Design review of a nanobody against a Deinococcus NUDIX hydrolase

The starting design is a 124-residue nanobody that meets a Deinococcus NUDIX hydrolase with all three CDR loops, chiefly CDR3. The structures are modeled, so every effect on binding is a prediction rather than a measurement.

Target sequence: MKPMRNIVLGIVEHHGKILVYQSTSPDTGVSFCRPLGGGIEHGEYADQALKREFLEELGTEIEVLENLGVIEEVFLWNGELAHQVFFLYRIRLLDPQFYSDNHFPVLDDSITALWKPLKDFHRGERLVPTGLLERISACGEAEPVLSPDQS

Starting nanobody: QVQLVESGGGLVQAGDSLRLACAASGITSRISKMGWFRQAPGKEREYIARISWKSGRAYYADSVKGRYTISRDNAKNTAYLQMNSLKPEDTANYYCAASVDPMAKRLPGDYDYWGQGTQVTVSS

Co-folded model of the target and the binder:
């Protein structure tokens, strides 16, 4: 039985594209994209974990621009029920090199990060977690929110 | 499905070396990461090391850095953990883990498959 996971994701937007990686569901064979990020470790706040993940994955510092809230998802992964809580932040990368190429390798493994047009997801390509696309559109230039960033 | 079987545990003296192996079988083509964790009685499962399956890039917990080496043999679908300069505090049940998620790192929840564990006991 898989434990519940707390995950933080960094949404980086540039010229109508977002930074994602592409993978495939082991249960359905359907391809999906997800923003970069990772698991929140014991003793980390979500934004601390996000900063660590981007240093590990890309070697860059980040600036948090907006708290986009939380999405909870329960789904089948590898034949087992997965339960994940996604903490979402709009961010920018402080190393400008990552804005020059359309794709580049992730330092921690062999996957490729890529700039993916948001319109591809509006046309039916899968962006996870479910509901993320709507969250990005609804929270654009809104004023800072002081609500709890861990719930 | 993937099954993982650890081997190579045992009783050794402080300063000794030991090599653990983790053989993966079943539908192994989807494995992206393999790792090792350990658990001493009454403690939480502790991350030790991981290896990216395609690239072979290895990562280590600070507690074992410099003393342990993780490696893999893709042809045999096997990961290895070479443990040198063993100390009594390395005594634990050692678990192999594998993930289909290329973003798996240090959390047990990052891993999809687990072995049954192999005991390592280091006497002073």
């Amino acid at each position: 039985m898989k434990p519940m996971r707390n995950i933080v994701l960094g949404i980086v937007e540039h010229h109508g594209k977002i930074l994602v990686y592409q993978s495939t569901s082991p249960d359905t064979g359907v391809s999906f994209c997800r923003p970069l990020g990772g698991g929140i470790e014991h003793g980390e706040y979500a934004d601390q974990a996000l900063k660590r993940e981007f240093l590990e994955e890309l070697g860059t510092e980040i600036e948090v621009l907006e708290n986009l809230g939380v999405i909870e998802e329960v789904f089948l992964w590898n034949g087992e029920l997965a339960h994940q809580v996604f903490f979402l932040y709009r961010i920018r990368l402080l190393d400008p090199q990552f804005y020059s190429d359309n794709h580049f390798p992730v330092l921690d493994d062999s996957i490729t990060a890529l700039w993916k047009p948001l319109k591809d997801f509006h046309r039916g390509e899968r962006l996870v977690p479910t509901g993320l696309l709507e969250r990005i559109s609804a929270c654009g230039e809104a004023e800072p929110v002081l609500s709890p960033d861990q719930s | 499905q993937v099954q993982l079987v650890e081997s190579g545990g045992g009783l050794v003296q402080a300063g000794d070396s030991l090599r653990l192996a983790c053989a993966a079988s079943g539908i192994t083509s989807r494995i992206s990461k393999m790792g090792w964790f350990r658990q001493a009685p009454g403690k939480e499962r502790e991350y030790i090391a991981r290896i990216s399956w395609k690239s072979g890039r290895a990562y280590y917990a600070d507690s074992v850095k410099g003393r342990y080496t993780i490696s893999r043999d893709n042809a045999k679908n096997t990961a290895y953990l070479q443990m040198n300069s063993l100390k009594p505090e390395d005594t634990a049940n050692y678990y192999c883990a594998a993930s289909v998620d290329p973003m798996a790192k240090r959390l047990p929840g990052d891993y999809d498959y687990w072995g049954q564990g192999t005991q390592v006991t280091v006497s002073s």

Numbering is sequential along each chain, with no antibody scheme. In CDR3, K105 and R106 reach an acidic patch that includes target E41, E53, E56 and E57, while D110 and D112 pair with target R5 and K2. CDR2 lies against the target loop around D108, and R30 in CDR1 rests on target P26.

The first variant combines R30F with S52R, and predicted binding is essentially unchanged. F30 gives up a hydrogen bond to the backbone of target T24 but packs against target T24 and P26. The new CDR2 arginine forms salt bridges to target E57 and D108, where serine made only glancing contact with the target. The effects may cancel or may both be small, and the starting design remains the parent.

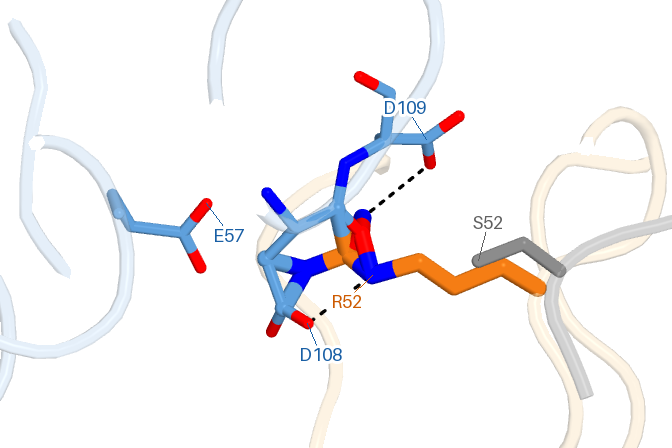
Binder mutation S52R beside target E57, D108 and D109, with the old side chain in gray, the new one in orange and target residues in blue. Throughout, dashed lines are the polar contacts of just the one model drawn; the text follows the consensus of the predictions, so the two can differ.

Pairing R50L with G109R gives a large predicted loss. In the parent, R50 forms a salt bridge with target D108, and the G109 backbone hydrogen-bonds to target R5. Leucine cannot keep that bridge, and an arginine near target R5 could bring crowding and repulsion. The variant has no reliable modeled pose, so neither explanation can be checked.

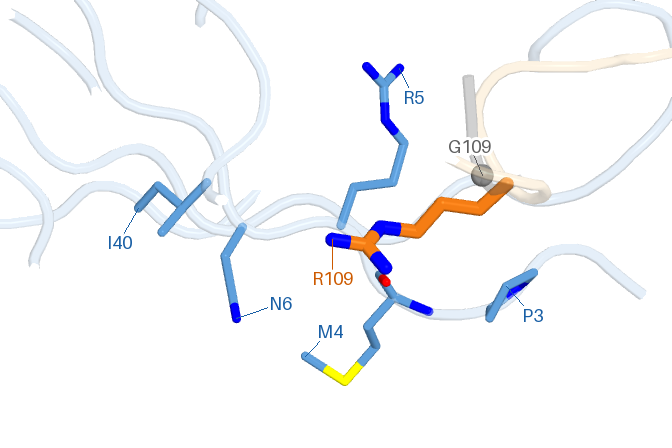
Binder mutation G109R near target P3, M4, R5, N6 and I40.

With R57V and D110Y, the design scores far below the parent. The mutations remove side chains that hydrogen-bond to the backbone of target L107 and pair with target R5, respectively. Losing the charge pair is a plausible cause, but the new complex is too uncertain to show what replaces it.

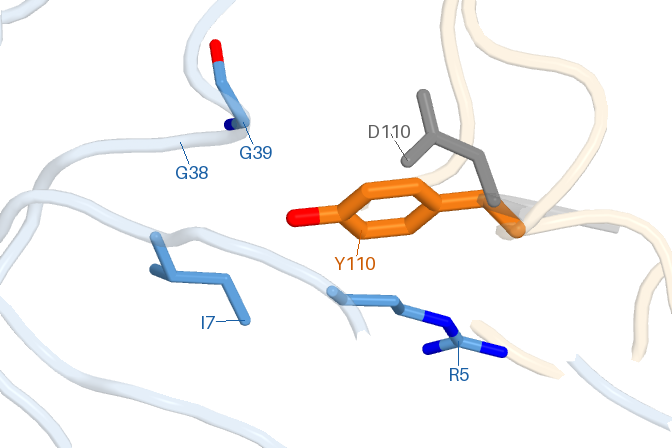
Binder mutation D110Y with target R5, I7, G38 and G39.

K105R together with G109F is predicted to weaken binding greatly. K105 sits among target E53, E56, E57 and D108, and arginine keeps its charge in a broader group that may fit poorly. Phenylalanine adds a ring where glycine approaches target R5. No dependable placement emerges, leaving crowding at either site a conjecture.

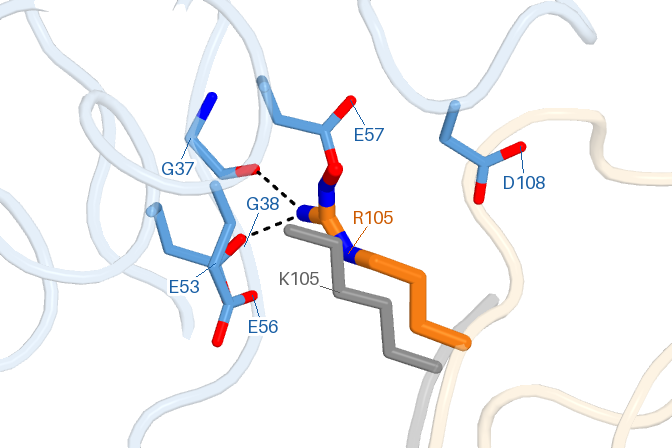
Binder mutation K105R among target E53, E56, E57 and D108.

S32Y with S52A brings a predicted gain, and both mutations enter the parent. Y32 in CDR1 brushes target S23, S110 and I111, where serine had no lasting contact. A52 settles against target D108, while neighboring S55 gains a hydrogen bond to that residue's backbone and R57 packs against it. Closer seating of CDR2 may explain the gain, though the two mutations are not tested separately.

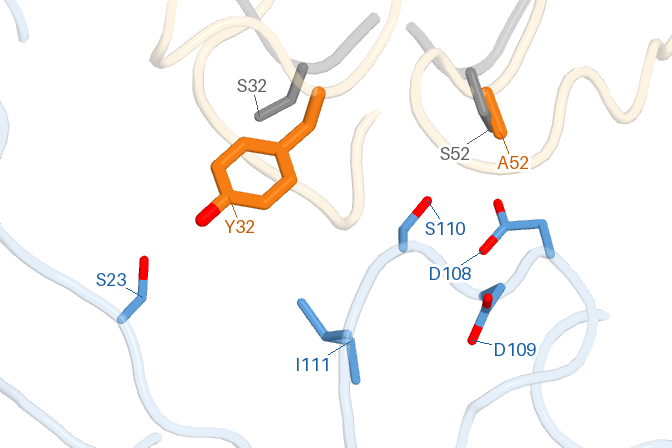
Binder mutations S52A and S32Y with target S23, D108, D109, S110 and I111.

R106V, made alone, underperforms the new parent by a wide margin in silico. The CDR3 arginine bridges target E41 and E56, whereas valine only grazes target E41. Binder R57 and M103 also lose contacts. The long, charged side chain appears well worth its proximity to the like-charged target R52.

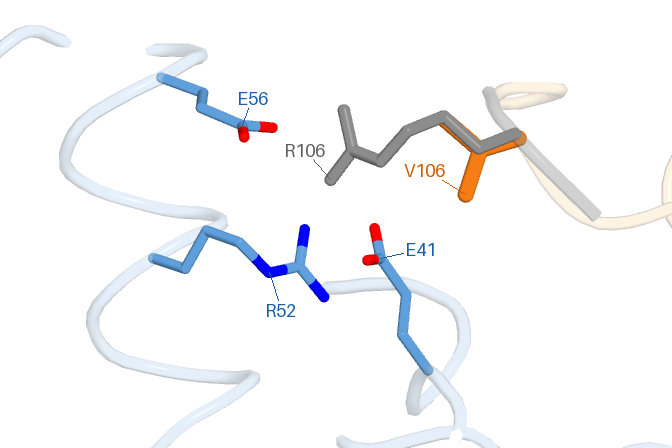
Binder mutation R106V near target E41, R52 and E56.

V100F is predicted to strengthen binding and is carried forward. Valine in this CDR3 position touches target P26 and W77, while phenylalanine here contacts just P26. Binder Y32 now packs more firmly on target S110 and I111. The larger ring may help seat the neighboring loop, but its own contacts do not explain the gain.

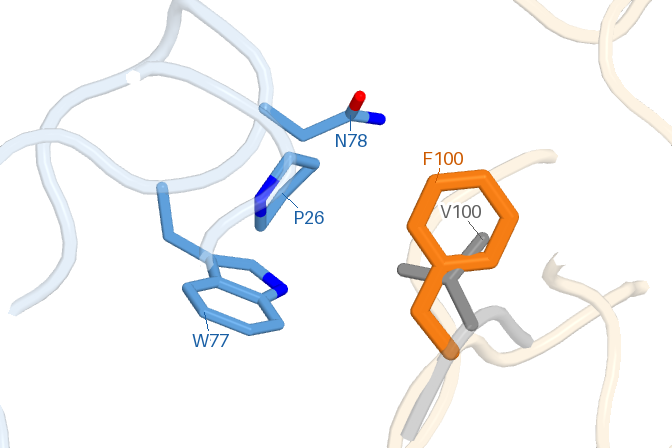
Binder mutation V100F beside target P26, W77 and N78.

Predicted binding is much weaker with Y32R. Tyrosine lies against target S110 and I111, but arginine only skims S110, and binder A52, S55 and R57 lose contacts with target D108. This suggests that the aromatic ring supports the fit along the whole target loop in a way a flexible, charged chain cannot.

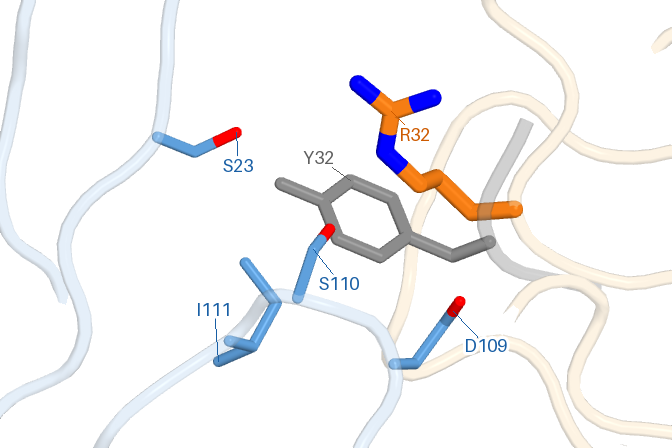
Binder mutation Y32R with target S23, D109, S110 and I111.

R106Y produces a large predicted loss. The parent's arginine packs against target E41 and pairs with target E41 and E56, while the tyrosine variant cannot be placed with confidence. As with valine, the positive charge is gone, and greater bulk apparently does not compensate.

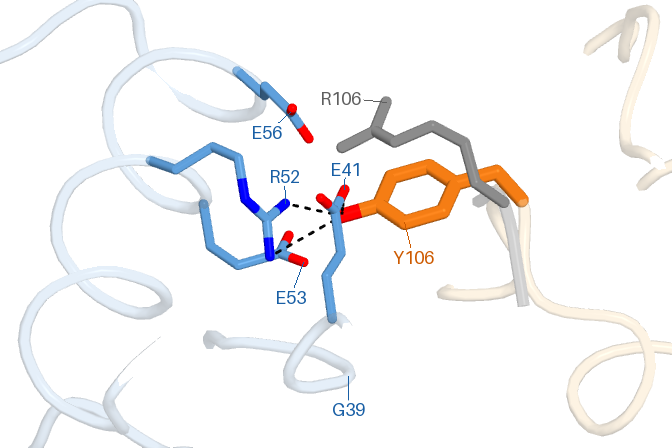
Binder mutation R106Y near target E41, R52, E53 and E56.

The variant carrying K105N and Y113T scores below the parent. N105 trades lysine's salt bridges with target E53 and E57 for a hydrogen bond to target E56. T113 loses the tyrosine's packing and hydrogen bond at target N78, and binder F100 leaves target P26. Both shorter side chains give something up, so either could be responsible.

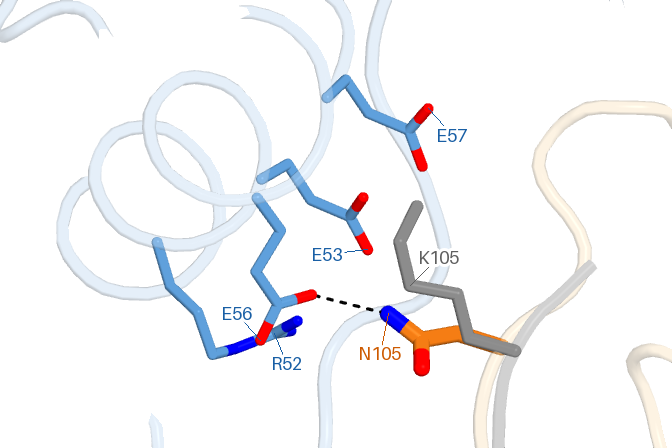
Binder mutation K105N with target R52, E53, E56 and E57.

Combining K105R with D112E makes predicted binding far weaker. Both keep their charge but grow longer, at sites where K105 pairs with target E53 and E57 and D112 engages target K2 and W77. The resulting pose is uncertain. A second large loss involving K105R suggests that shape matters there, although each case includes another mutation.

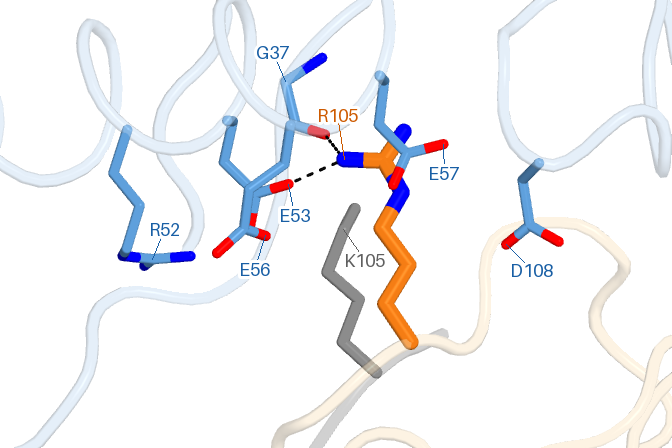
Binder mutation K105R beside target R52, E53, E56, E57 and D108.

R30S with R57V outperforms the parent in silico and replaces it. The arginines' hydrogen bonds to the backbone of target S25 and L107 disappear, leaving S30 lightly touching target P26 and V57 still against target D108. Elsewhere, Y32 gains a hydrogen bond to target S23, D101 a salt bridge to target R34, and M103 a contact with target G37, though a few other contacts lapse. Trimming long side chains may let the loops settle differently. Since R57V is tolerated here, D110Y becomes the likelier cause of their earlier joint loss.

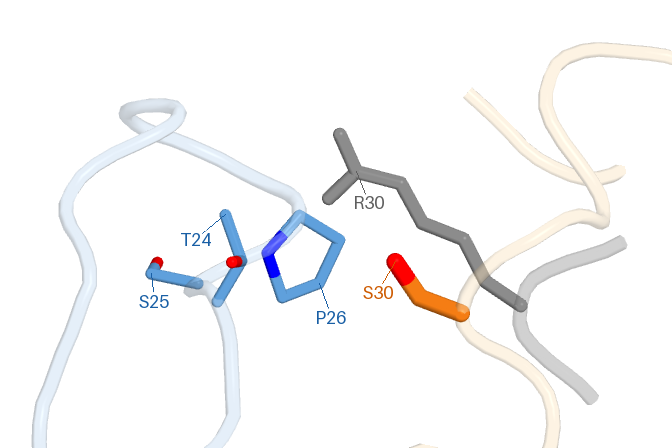
Binder mutation R30S next to target T24, S25 and P26.

Y59N plus K105N is predicted to weaken binding. Y59 in CDR2 rests on target D108, and asparagine keeps no stable contact there. N105 again offers a neutral hydrogen bond to target E56 in place of salt bridges. The result fits a need for positive charge at binder position 105, but the missing ring may also contribute.

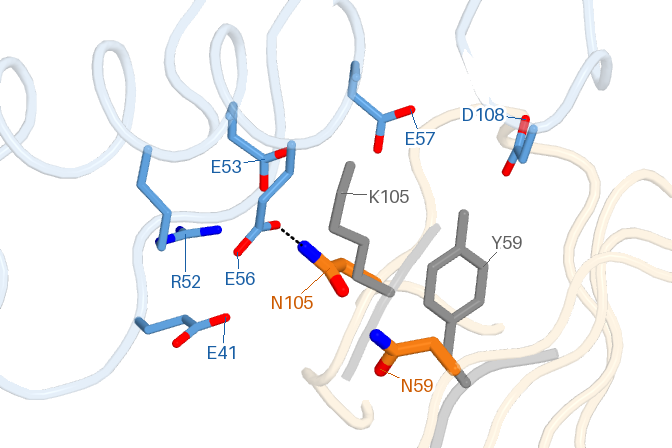
Binder mutations K105N and Y59N with target E53, E56, E57 and D108.

Introducing S30D and S55N leads to a large predicted loss. D30 drops serine's faint contact with target P26. N55 lies against target S110 instead of hydrogen-bonding to the backbone of target D108, from which A52 and V57 also withdraw. Binder K33 switches to target D109 and R50 pairs with target D108, but these salt bridges seem a poor substitute for the close fit of CDR2.

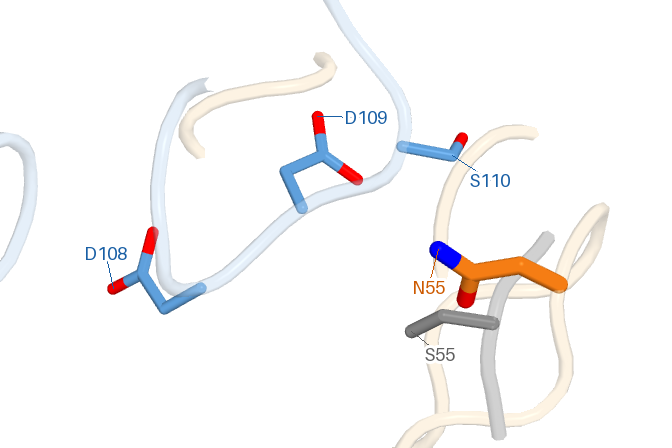
Binder mutation S55N beside target D108, D109 and S110.

The D101Q and L107F variant scores far below the parent. Q101 touches target W77 but gives up aspartate's salt bridges to target R5 and R34. F107 keeps leucine's contacts with target G39 and E41 and adds target R5. The nanobody shifts, and Y32 and S55 lose their hydrogen bonds. Either the lost charge or the added bulk could drive that movement.

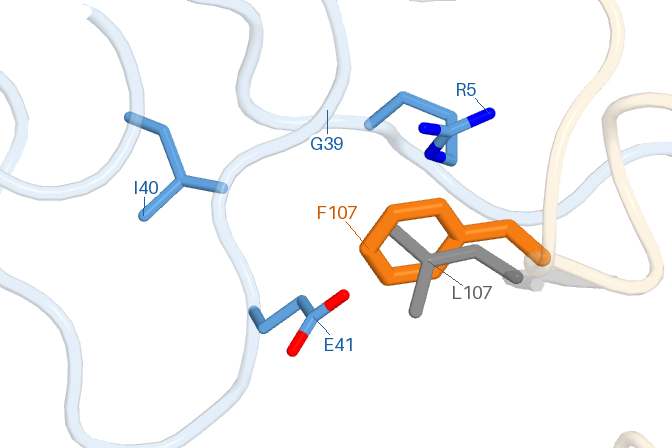
Binder mutation L107F with target R5, G39, I40 and E41.

R106H is predicted to weaken binding sharply. Histidine packs against and hydrogen-bonds to target E41, but the salt bridges to target E41 and E56 are gone. Because histidine is shorter and mostly neutral, the result agrees with valine and tyrosine in pointing to a need for charge and reach.

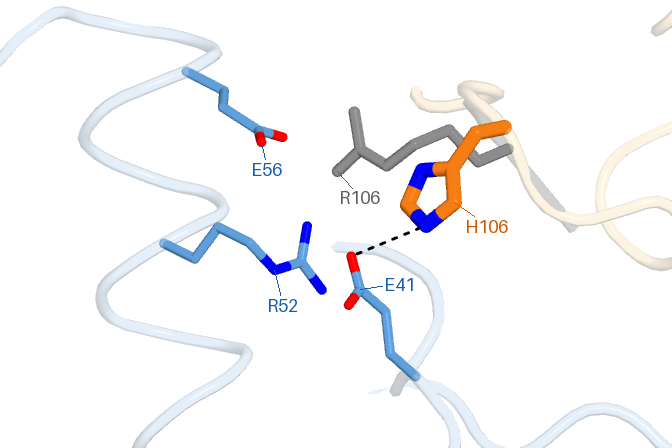
Binder mutation R106H near target E41, R52 and E56.

S30P scores about level with the parent and is not kept. Proline loses the light touch on target P26, which binder S29 now contacts instead. This edge of CDR1 appears to contribute little directly.

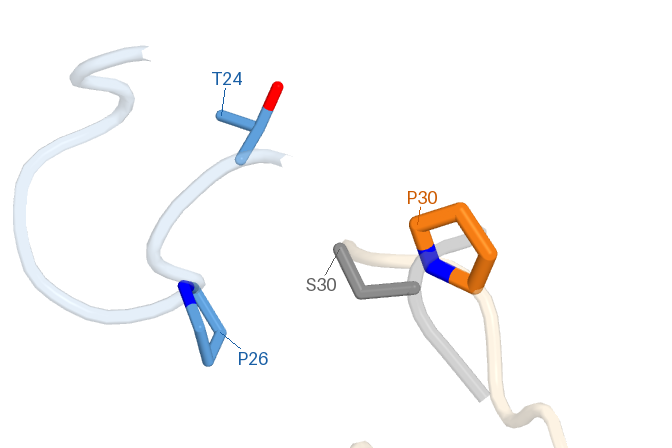
Binder mutation S30P beside target T24 and P26.

S55F with D101Y substantially underperforms in silico. F55 exchanges the hydrogen bond to the target D108 backbone for packing on target P105, L107 and S110. Y101 still meets target R5 and R34, but through packing and a hydrogen bond rather than charge pairing. The pose moves, and V57, F100 and M103 lose contacts, suggesting that one or both rings are accommodated at the expense of the wider interface.

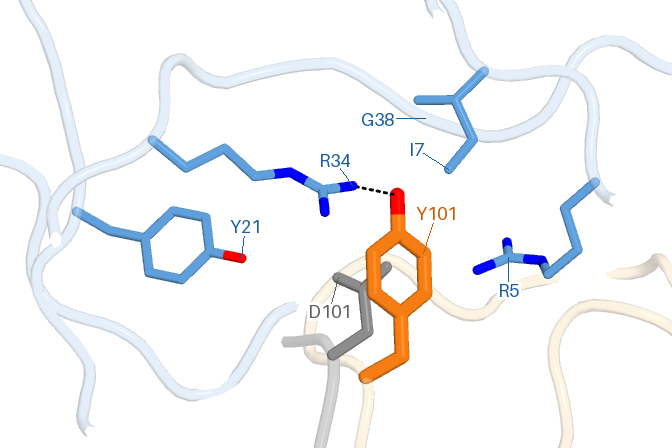
Binder mutation D101Y among target R5, I7, Y21, R34 and G38.

The best design overall carries R30S, S32Y, S52A, R57V and V100F. It scores far above the starting nanobody, and its interface is modeled with confidence.

Final nanobody: QVQLVESGGGLVQAGDSLRLACAASGITSSIYKMGWFRQAPGKEREYIARIAWKSGVAYYADSVKGRYTISRDNAKNTAYLQMNSLKPEDTANYYCAASFDPMAKRLPGDYDYWGQGTQVTVSS

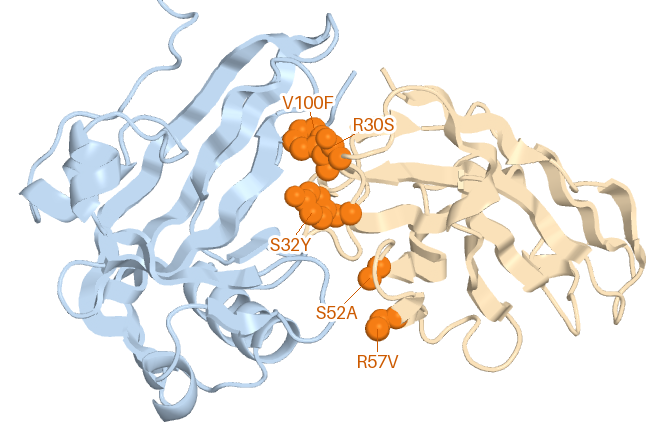
The final complex, with the target in pale blue, the binder in pale orange and side chains that differ from the start as orange spheres.

The predictions favor a binder whose CDR3 matches the target's charges. The clearest case is R106, facing target E41 and E56, where every replacement tried gives a large predicted loss on its own. Paired mutations also support keeping K105 against target E53 and E57, D101 against target R5 and R34, and, less directly, D110 and D112 against target R5 and K2.

Around those charges, the predictions favor aromatic side chains at binder positions 32 and 100, against target I111 and P26, and a compact CDR2 in which A52, V57 and Y59 rest on target D108 while S55 hydrogen-bonds to its backbone. Binder position 30 is comparatively permissive. The changes to avoid are neutralizing the charged CDR3 residues, assuming that a longer residue of the same charge will fit, and adding bulk that displaces CDR2 from the target D108 loop.